Side-chain replacements in a nanobody against a tick DDE Tnp4 domain

The nanobody covers a largely helical surface, with an adjoining strand and loop, on a DDE Tnp4 domain-containing protein from Rhipicephalinae ticks. All structures and all effects on binding described here are computed predictions, not laboratory measurements.

Target sequence, possibly one domain of the full protein: MQTVVGDLVRVSQQYVSRCVWEITKVICLRLFPKYVRLPDAADANAVMARFYAIGLFLGVTGCIDCTHVPIVSPGGENPEVFRNRKGYFSLNVQAITGPELQFFDVVASWPESVHDSRIFTNSRVMALYEQKAVPGVLLGDQGYACLPFLMTPLKNPQTRAEKRYNKSQIKTRNSVERTFGVWKRRFACLRVKLLTDTDRSAAIITACAVLHNIACLRRDPCPLSDEAHPDVNLPDNPSQRDPDTVAGAQVHSCYIRRYFSSGNEHTGPVQT

Starting binder: EVQLVESGGGLVQAGGSLRLSCVASGITLSGQPLAWYRQPPGNERDWVATIFLPLGEYADSVKGRFTVSRDNAKNTLYLQMNSLEPEDTATYYCWDPTFGIWGQGTLVTVSS

A model of the two together, with the target as the first chain:
């Protein structure tokens, strides 16, 4: 959907802009809380089972990552906080995704310069998992701190158990990259450039996530050849990454030992 | 610990103005819906306004008089109340629907 040019529509750009904005308001205010929800205790077992079918990783209730959405140069006193290292402006969008390529959470209002782990550390999602209000664990990439509820791949796996853990973790987490790919293909404005201020751009991004989830409920097919990649940015400086916790490292090691140490190598792939 | 703390309530004359603040700690307010509710004495809590990103929605009883806004740098939600009426007398709460949490409330009294 093009959000700027009305050359296929005979009405003025002013009228089209007002219509899109009114629709965006309804989607964000009324539909977001209905369609973009973290799993609760009633949903958690089904979500965990679906993730296990993908990559044999027990206890997963979501995969976390961030993606960049290009924007016009923002106004204000400090527009450079939105500039990525490729020289264009973007918002850094944190998402939690489910095993059917749906969004469980979206936070679209952070400047590009903020490290992914810092977005998560102050997020409502972190507090919900820390309080165990959402069951299970999240999977994240190496840019996230290891926490009791946030499992990340090992940097240098050495043992067979550690290698099996990484393979399972990466395979299961692939759903978030696929979700971003399908999402950005469905909504071209997320790839090309949003032409509104940062707050309005964040609302449009959020509305697109809601519409994506509605499409998922209608069981729209996922294109197998759709590999729309998010724009690559160095997501972190290692010195800016939040440190692992002792409790997180202990849970991580225990999880690897319990679930990946005693495998027959022929217990491998998920039977569908 | 996640907390919401309201402030800015007090006694004000009818026709006056007041700005309420809701400061969050333990979370960042940006990127999620936030709301103001009020509880008049002896009554149930009534929805007043919702902010989501730059979007604001208002109850009919306050539309045109109240404005909701957010300052992300201060992690603060505001409610600007103009043209206050005695019927606006209530304890005002901010609400985070993601956590299902309320602040402790701030009392606004509007005298005739």

Residues are numbered sequentially along each chain, not by an antibody scheme. Every replacement is in the binder, and each trial is built on and compared with the incumbent, the best design so far.

Trial 1 makes T28L/T50M/D96E. Binder T28, in CDR1, lies against target W110 and hydrogen-bonds to the N122 backbone; T50, in CDR2, grazes target L29; and D96, in CDR3, forms a salt bridge with target R124. The combination is predicted to destabilize the complex. The variant cannot be placed reliably on the target, so its contacts offer no explanation and no single replacement can be blamed.

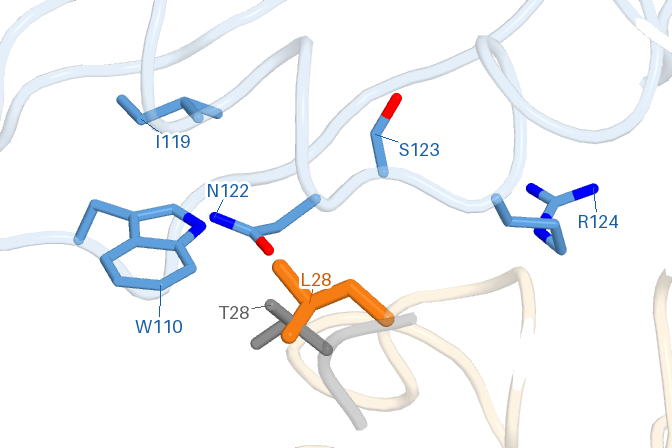
T28L near target W110, N122 and R124, with the old side chain gray, the new one orange and target residues blue, as in all close-ups. These views use one predicted model apiece and draw its polar contacts as dashes; the text counts only contacts that most of the models share.

Trial 2 makes L55F in CDR2, where the leucine rests against W21, K25, C28 and L29 of a target helix. This replacement is predicted to stabilize the complex greatly and becomes the incumbent. Phenylalanine keeps those partners and reaches target T24 and A203, while binder L53 gains contact with target C28 and T206. The broader ring probably fills this mostly nonpolar site more completely.

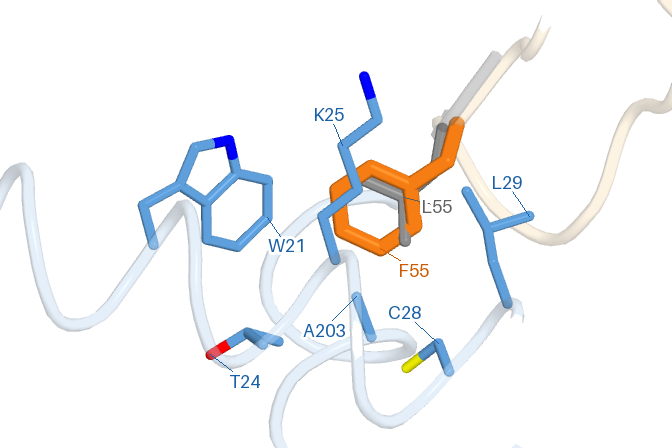
L55F among target W21, T24, K25, C28, L29 and A203.

Trial 3 makes F55V, replacing the ring that spans the site from target W21 to A203. A large destabilization is predicted, and F55 stays. Valine touches only target W21, K25 and L29, and binder L53 loses target C28. Although hydrophobic, valine appears too short to fill the space.

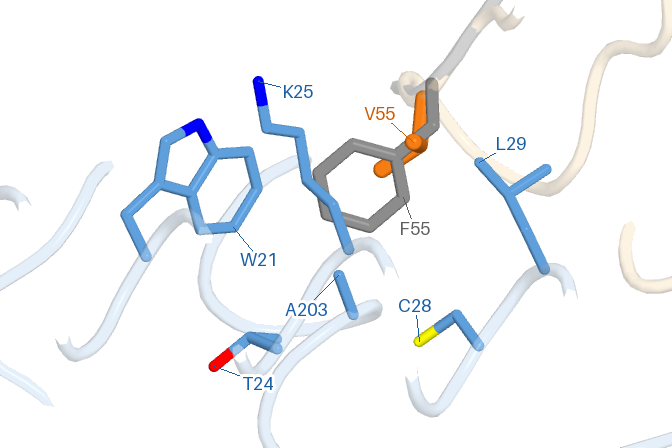
F55V beside target W21, T24, C28 and A203.

Trial 4 combines T28W/D96N. Binder T28 contacts target W110 and N122, and D96 pairs with target R124. Predicted stability is essentially unchanged, so the incumbent stands. Tryptophan retains both partners and the backbone-to-backbone hydrogen bond with N122, whereas asparagine makes no lasting contact. The D96 salt bridge may be dispensable, unless the tryptophan offsets its loss.

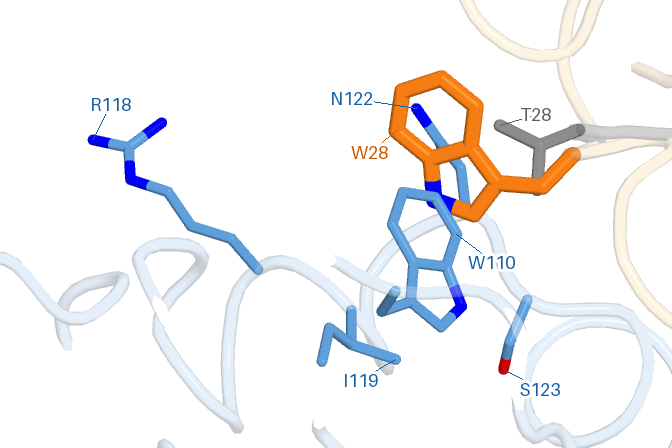
T28W next to target W110, I119 and N122.

Trial 5 introduces S30A/L53W/F55V. Binder S30 has a backbone hydrogen bond to target R124, L53 lies against target C28, A202, A203 and T206, and F55 occupies its helical site. The set is predicted to destabilize the complex severely and is dropped. A30 just brushes target V107, W53 trades nonpolar packing for a hydrogen bond to target D199, and V55 retains only K25 and L29. F55V was costly alone, so the effect of the other replacements is unclear.

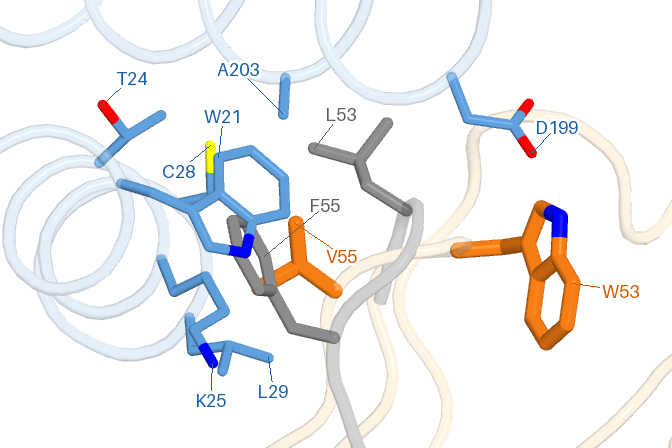
F55V and L53W with target W21, K25, L29, D199 and A203.

Trial 6 pairs Q32E/F99V. Binder Q32, in CDR1, hydrogen-bonds to target D105 and touches R124, while F99, in CDR3, covers target R124, A127 and L128. The pair is predicted to stabilize the complex and is carried forward. E32 forms a salt bridge with R124 and touches target V107, and the smaller V99 gives up A127. The new charge pair plausibly outweighs repulsion from the nearby D105, though neither replacement is tested alone.

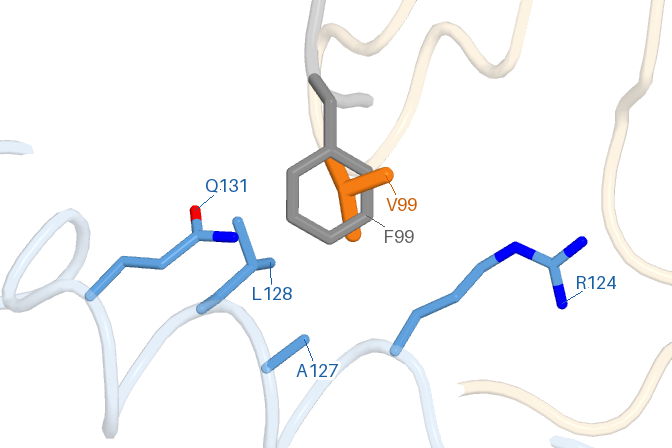
F99V against target R124, A127 and L128.

Trial 7 rewrites part of CDR2 with L53S/P54Y/F55Y. Binder L53 and F55 share target C28 and A203, and P54 contacts target W21, D199 and A203. The prediction is a strong destabilization, and the incumbent is kept. No dependable binding arrangement emerges. Losing leucine and bringing hydroxyl groups onto a nonpolar surface could be responsible, as could exchanging the rigid proline for a bulky ring, but these causes cannot be separated.

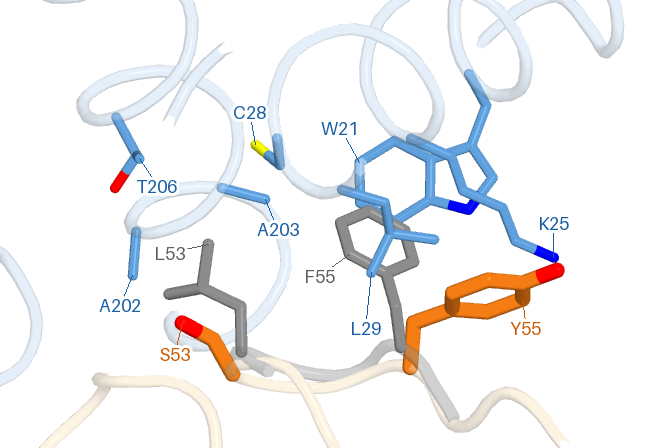
F55Y and L53S, with the variant laid onto the earlier design's pose, near target W21, C28, A203 and T206.

Trial 8 makes F55L, returning to leucine where the ring contacts target W21, T24, K25, C28, L29 and A203. The reversion is predicted to destabilize the complex, so phenylalanine remains. Leucine misses T24 and A203, and binder L53 and P54 lose target C28 and A203, respectively. The predicted order of phenylalanine, leucine, then valine suggests that filling this site also helps seat the neighbouring residues.

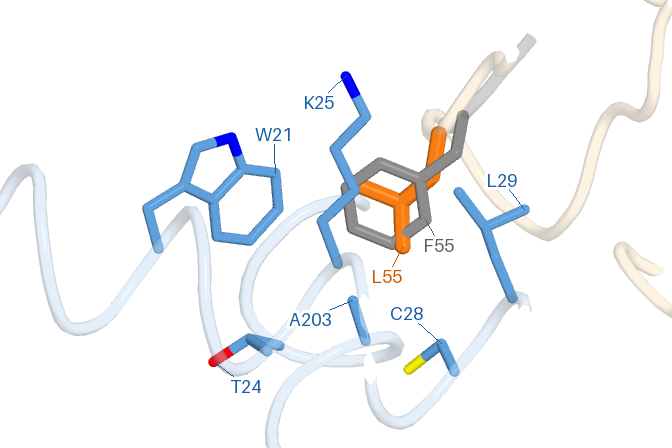
F55L among target W21, T24, C28, L29 and A203.

Trial 9 makes T28P/P54V/P97E. Binder T28 sits at target W110 and N122, P54 touches target W21, D199 and A203, and P97, in CDR3, has no persistent partner. No appreciable change in stability is predicted, and the set is not retained. P28 shifts to target S123 and R124, V54 keeps W21 and D199, and E97 skims target P33 and R37. Binder E32 loses its salt bridge while G26 gains a backbone hydrogen bond to target Q131, so gains and losses may cancel.

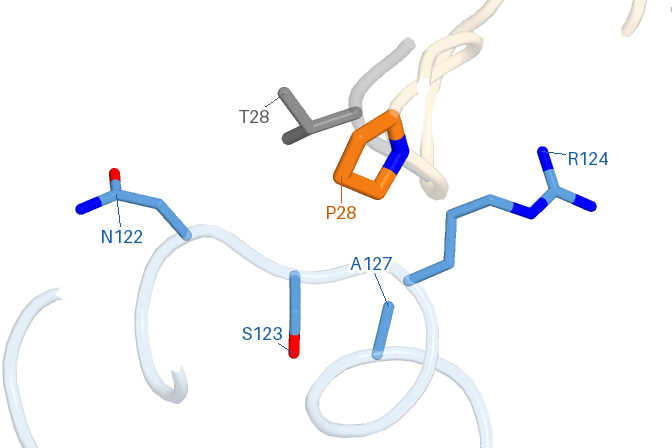
T28P, with the old binder laid onto the new pose, near target N122, S123 and R124.

Trial 10 applies P54V/G56T/E57D in CDR2. Binder P54 contacts target W21, D199 and A203, G56 has no regular contact, and E57 touches target L29 and pairs with R30. Together they are predicted to stabilize the complex, giving a new incumbent. V54 holds W21 and D199, T56 lightly meets target K25 and L29, and the shorter D57 preserves the salt bridge. Binder F52 regains target T206. The loop may settle better against the helix, but the contacts do not single out a cause.

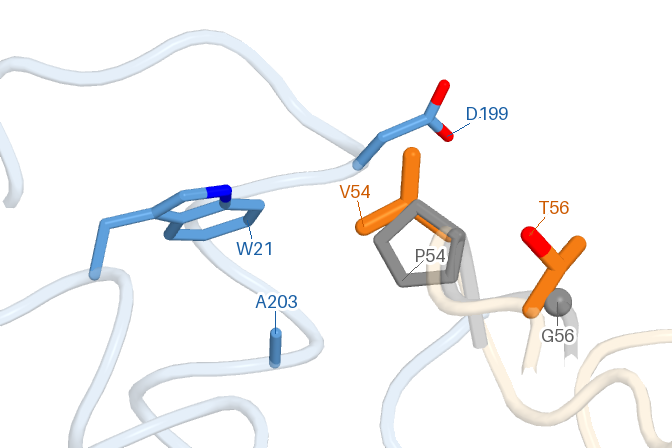
P54V and G56T with target W21, D199 and A203.

Trial 11 makes P33L in CDR1, where the binder proline only grazes target R124. The complex is predicted to be about as stable as before, and the incumbent is unchanged. Leucine reaches the target's own P33, but binder S30, E32 and L53 lose target W110, V107 and A202, respectively. The added nonpolar contact seems to be balanced by these losses.

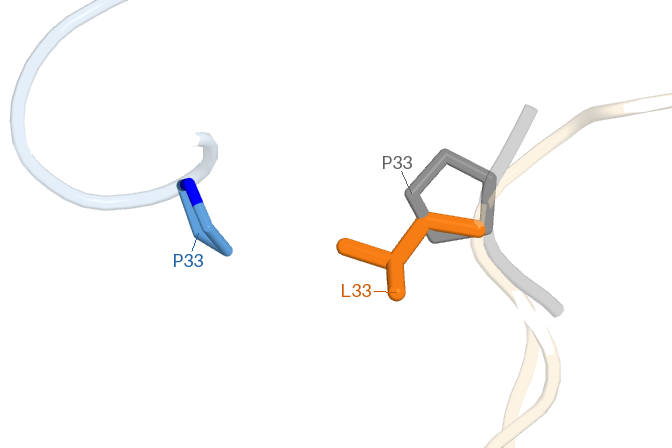
Binder P33L beside target P33.

Trial 12 combines G26A/F52W. Binder G26, in CDR1, makes no sustained contact, and F52, in CDR2, nestles among target C28, L29, F32 and T206. A large loss of predicted stability follows, and both are discarded. A26 brushes target T121 and N122, and W52 keeps the same partners as phenylalanine, but binder E32 loses its salt bridge to target R124. The larger ring may displace the binder, or alanine may strain a loop shape that glycine allows.

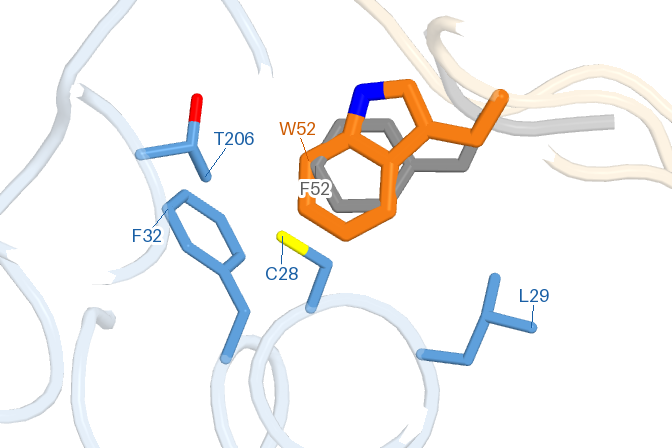
F52W among target C28, L29, F32 and T206.

Trial 13 makes F52N alone, at the same site bounded by target C28, L29, F32 and T206. It is predicted to destabilize the complex sharply, and F52 is kept. Asparagine hydrogen-bonds to the C28 backbone and touches L29 but no longer reaches target F32 or T206. That polar bond apparently cannot compensate for the nonpolar surface buried by the ring.

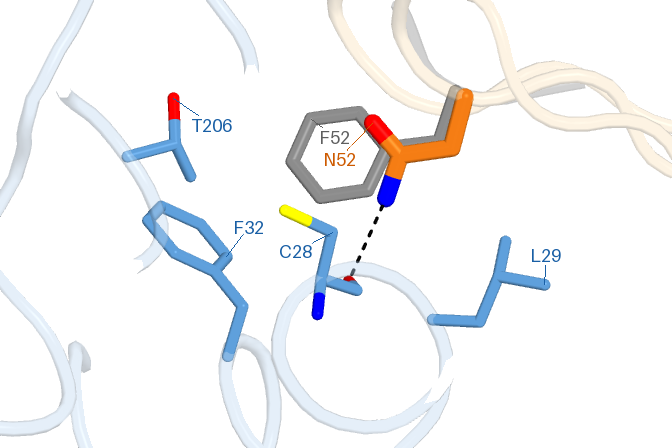
F52N with target C28, L29, F32 and T206.

Trial 14 makes S30Y/F52D. Binder S30 touches target W110, and F52 again starts against target C28, L29, F32 and T206. Strong destabilization is predicted, leaving the incumbent in place. Y30 spreads over target S109, W110 and P111, while D52 retains only L29. Given the asparagine result, a small charged group in this nonpolar site is the likelier cause, and the effect of tyrosine remains unknown.

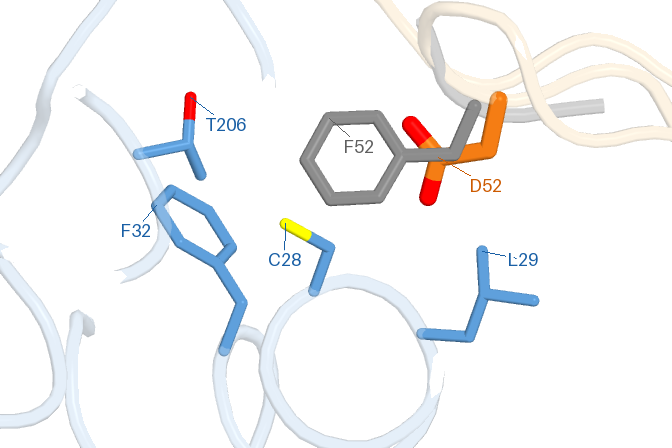
F52D with target C28, L29, F32 and T206.

Trial 15 introduces G31H/P33L/P97E. Binder G31, in CDR1, and P33 make only glancing contact with target S109 and R124, respectively, and P97 has no stable partner. The combination is predicted to stabilize the complex and becomes the incumbent. H31 lies against target strand residues V107 and S109 and makes a backbone hydrogen bond to R124. Binder L33 and E97 both meet target P33, and T98 gains target F32. Because P33L alone was neutral and P97E appeared in a neutral set, histidine filling space left by glycine is a plausible source of the gain, although the three may cooperate.

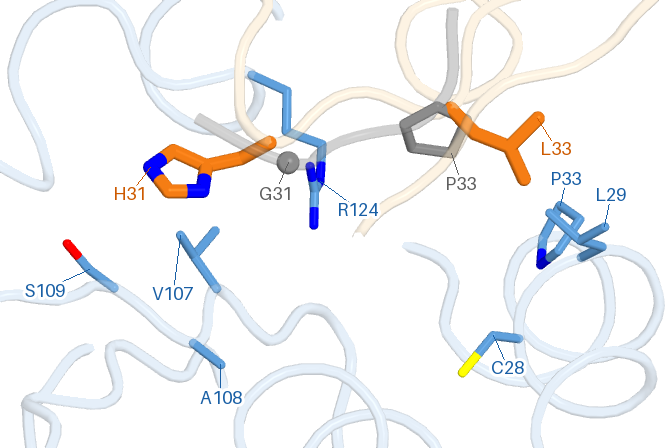
G31H and P33L near target P33, V107, S109 and R124.

Trial 16 makes V99Q, where the binder valine rests against target R124. Predicted stability holds roughly level, and V99 stays. Glutamine hydrogen-bonds to the R124 backbone and target Q131 and touches target L128, while binder T98 loses target F32. The new bonds may merely replace bonds to water, bringing little net benefit.

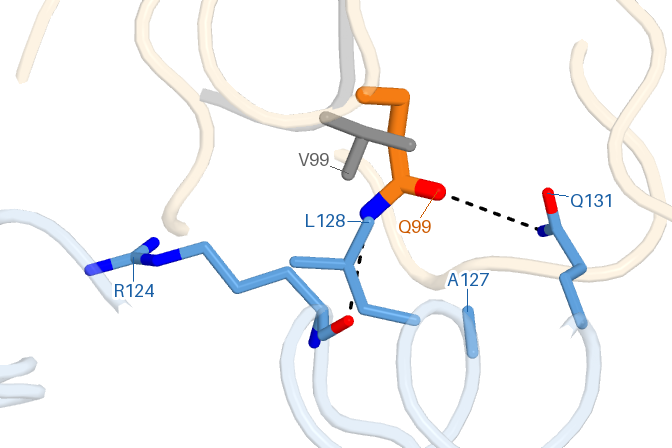
V99Q beside target R124, L128 and Q131.

The best design overall is that of trial 15, carrying G31H/Q32E/P33L/P54V/L55F/G56T/E57D/P97E/F99V. It is predicted to form a far more stable complex than the starting nanobody, with a confidently modelled interface.

Final binder: EVQLVESGGGLVQAGGSLRLSCVASGITLSHELLAWYRQPPGNERDWVATIFLVFTDYADSVKGRFTVSRDNAKNTLYLQMNSLEPEDTATYYCWDETVGIWGQGTLVTVSS

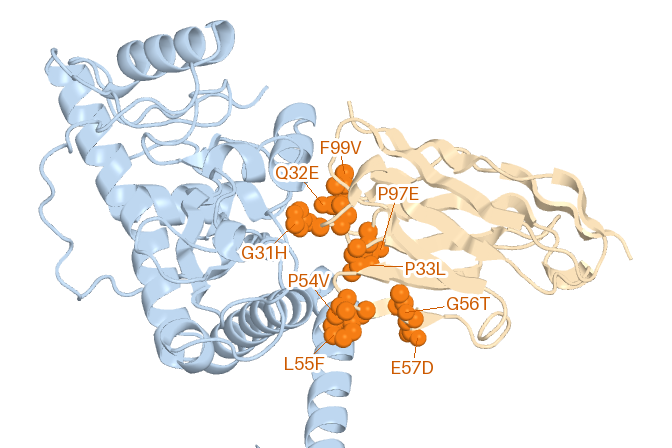
The whole final complex, with the target pale blue, the binder pale orange and side chains that differ from the start as orange spheres.

The predictions favor a hydrophobic CDR2 laid against the target's helices. The clearest preferences are phenylalanine at binder position 55, filling the site from target W21 and T24 to A203, and phenylalanine at 52, against target C28, L29, F32 and T206. Binder L53 and V54 complete this surface. On less direct evidence, the predictions also favor acidic residues at binder positions 57 and 32, facing target R30 and R124, and histidine at 31, against target V107 and S109. Binder positions 28 and 99 appear more tolerant. The changes to avoid are smaller side chains at 55 and small polar or charged ones at 52, with tryptophan at 52 also suspect. Extra contacts or hydrogen bonds at the edge of the interface do not by themselves ensure greater predicted stability.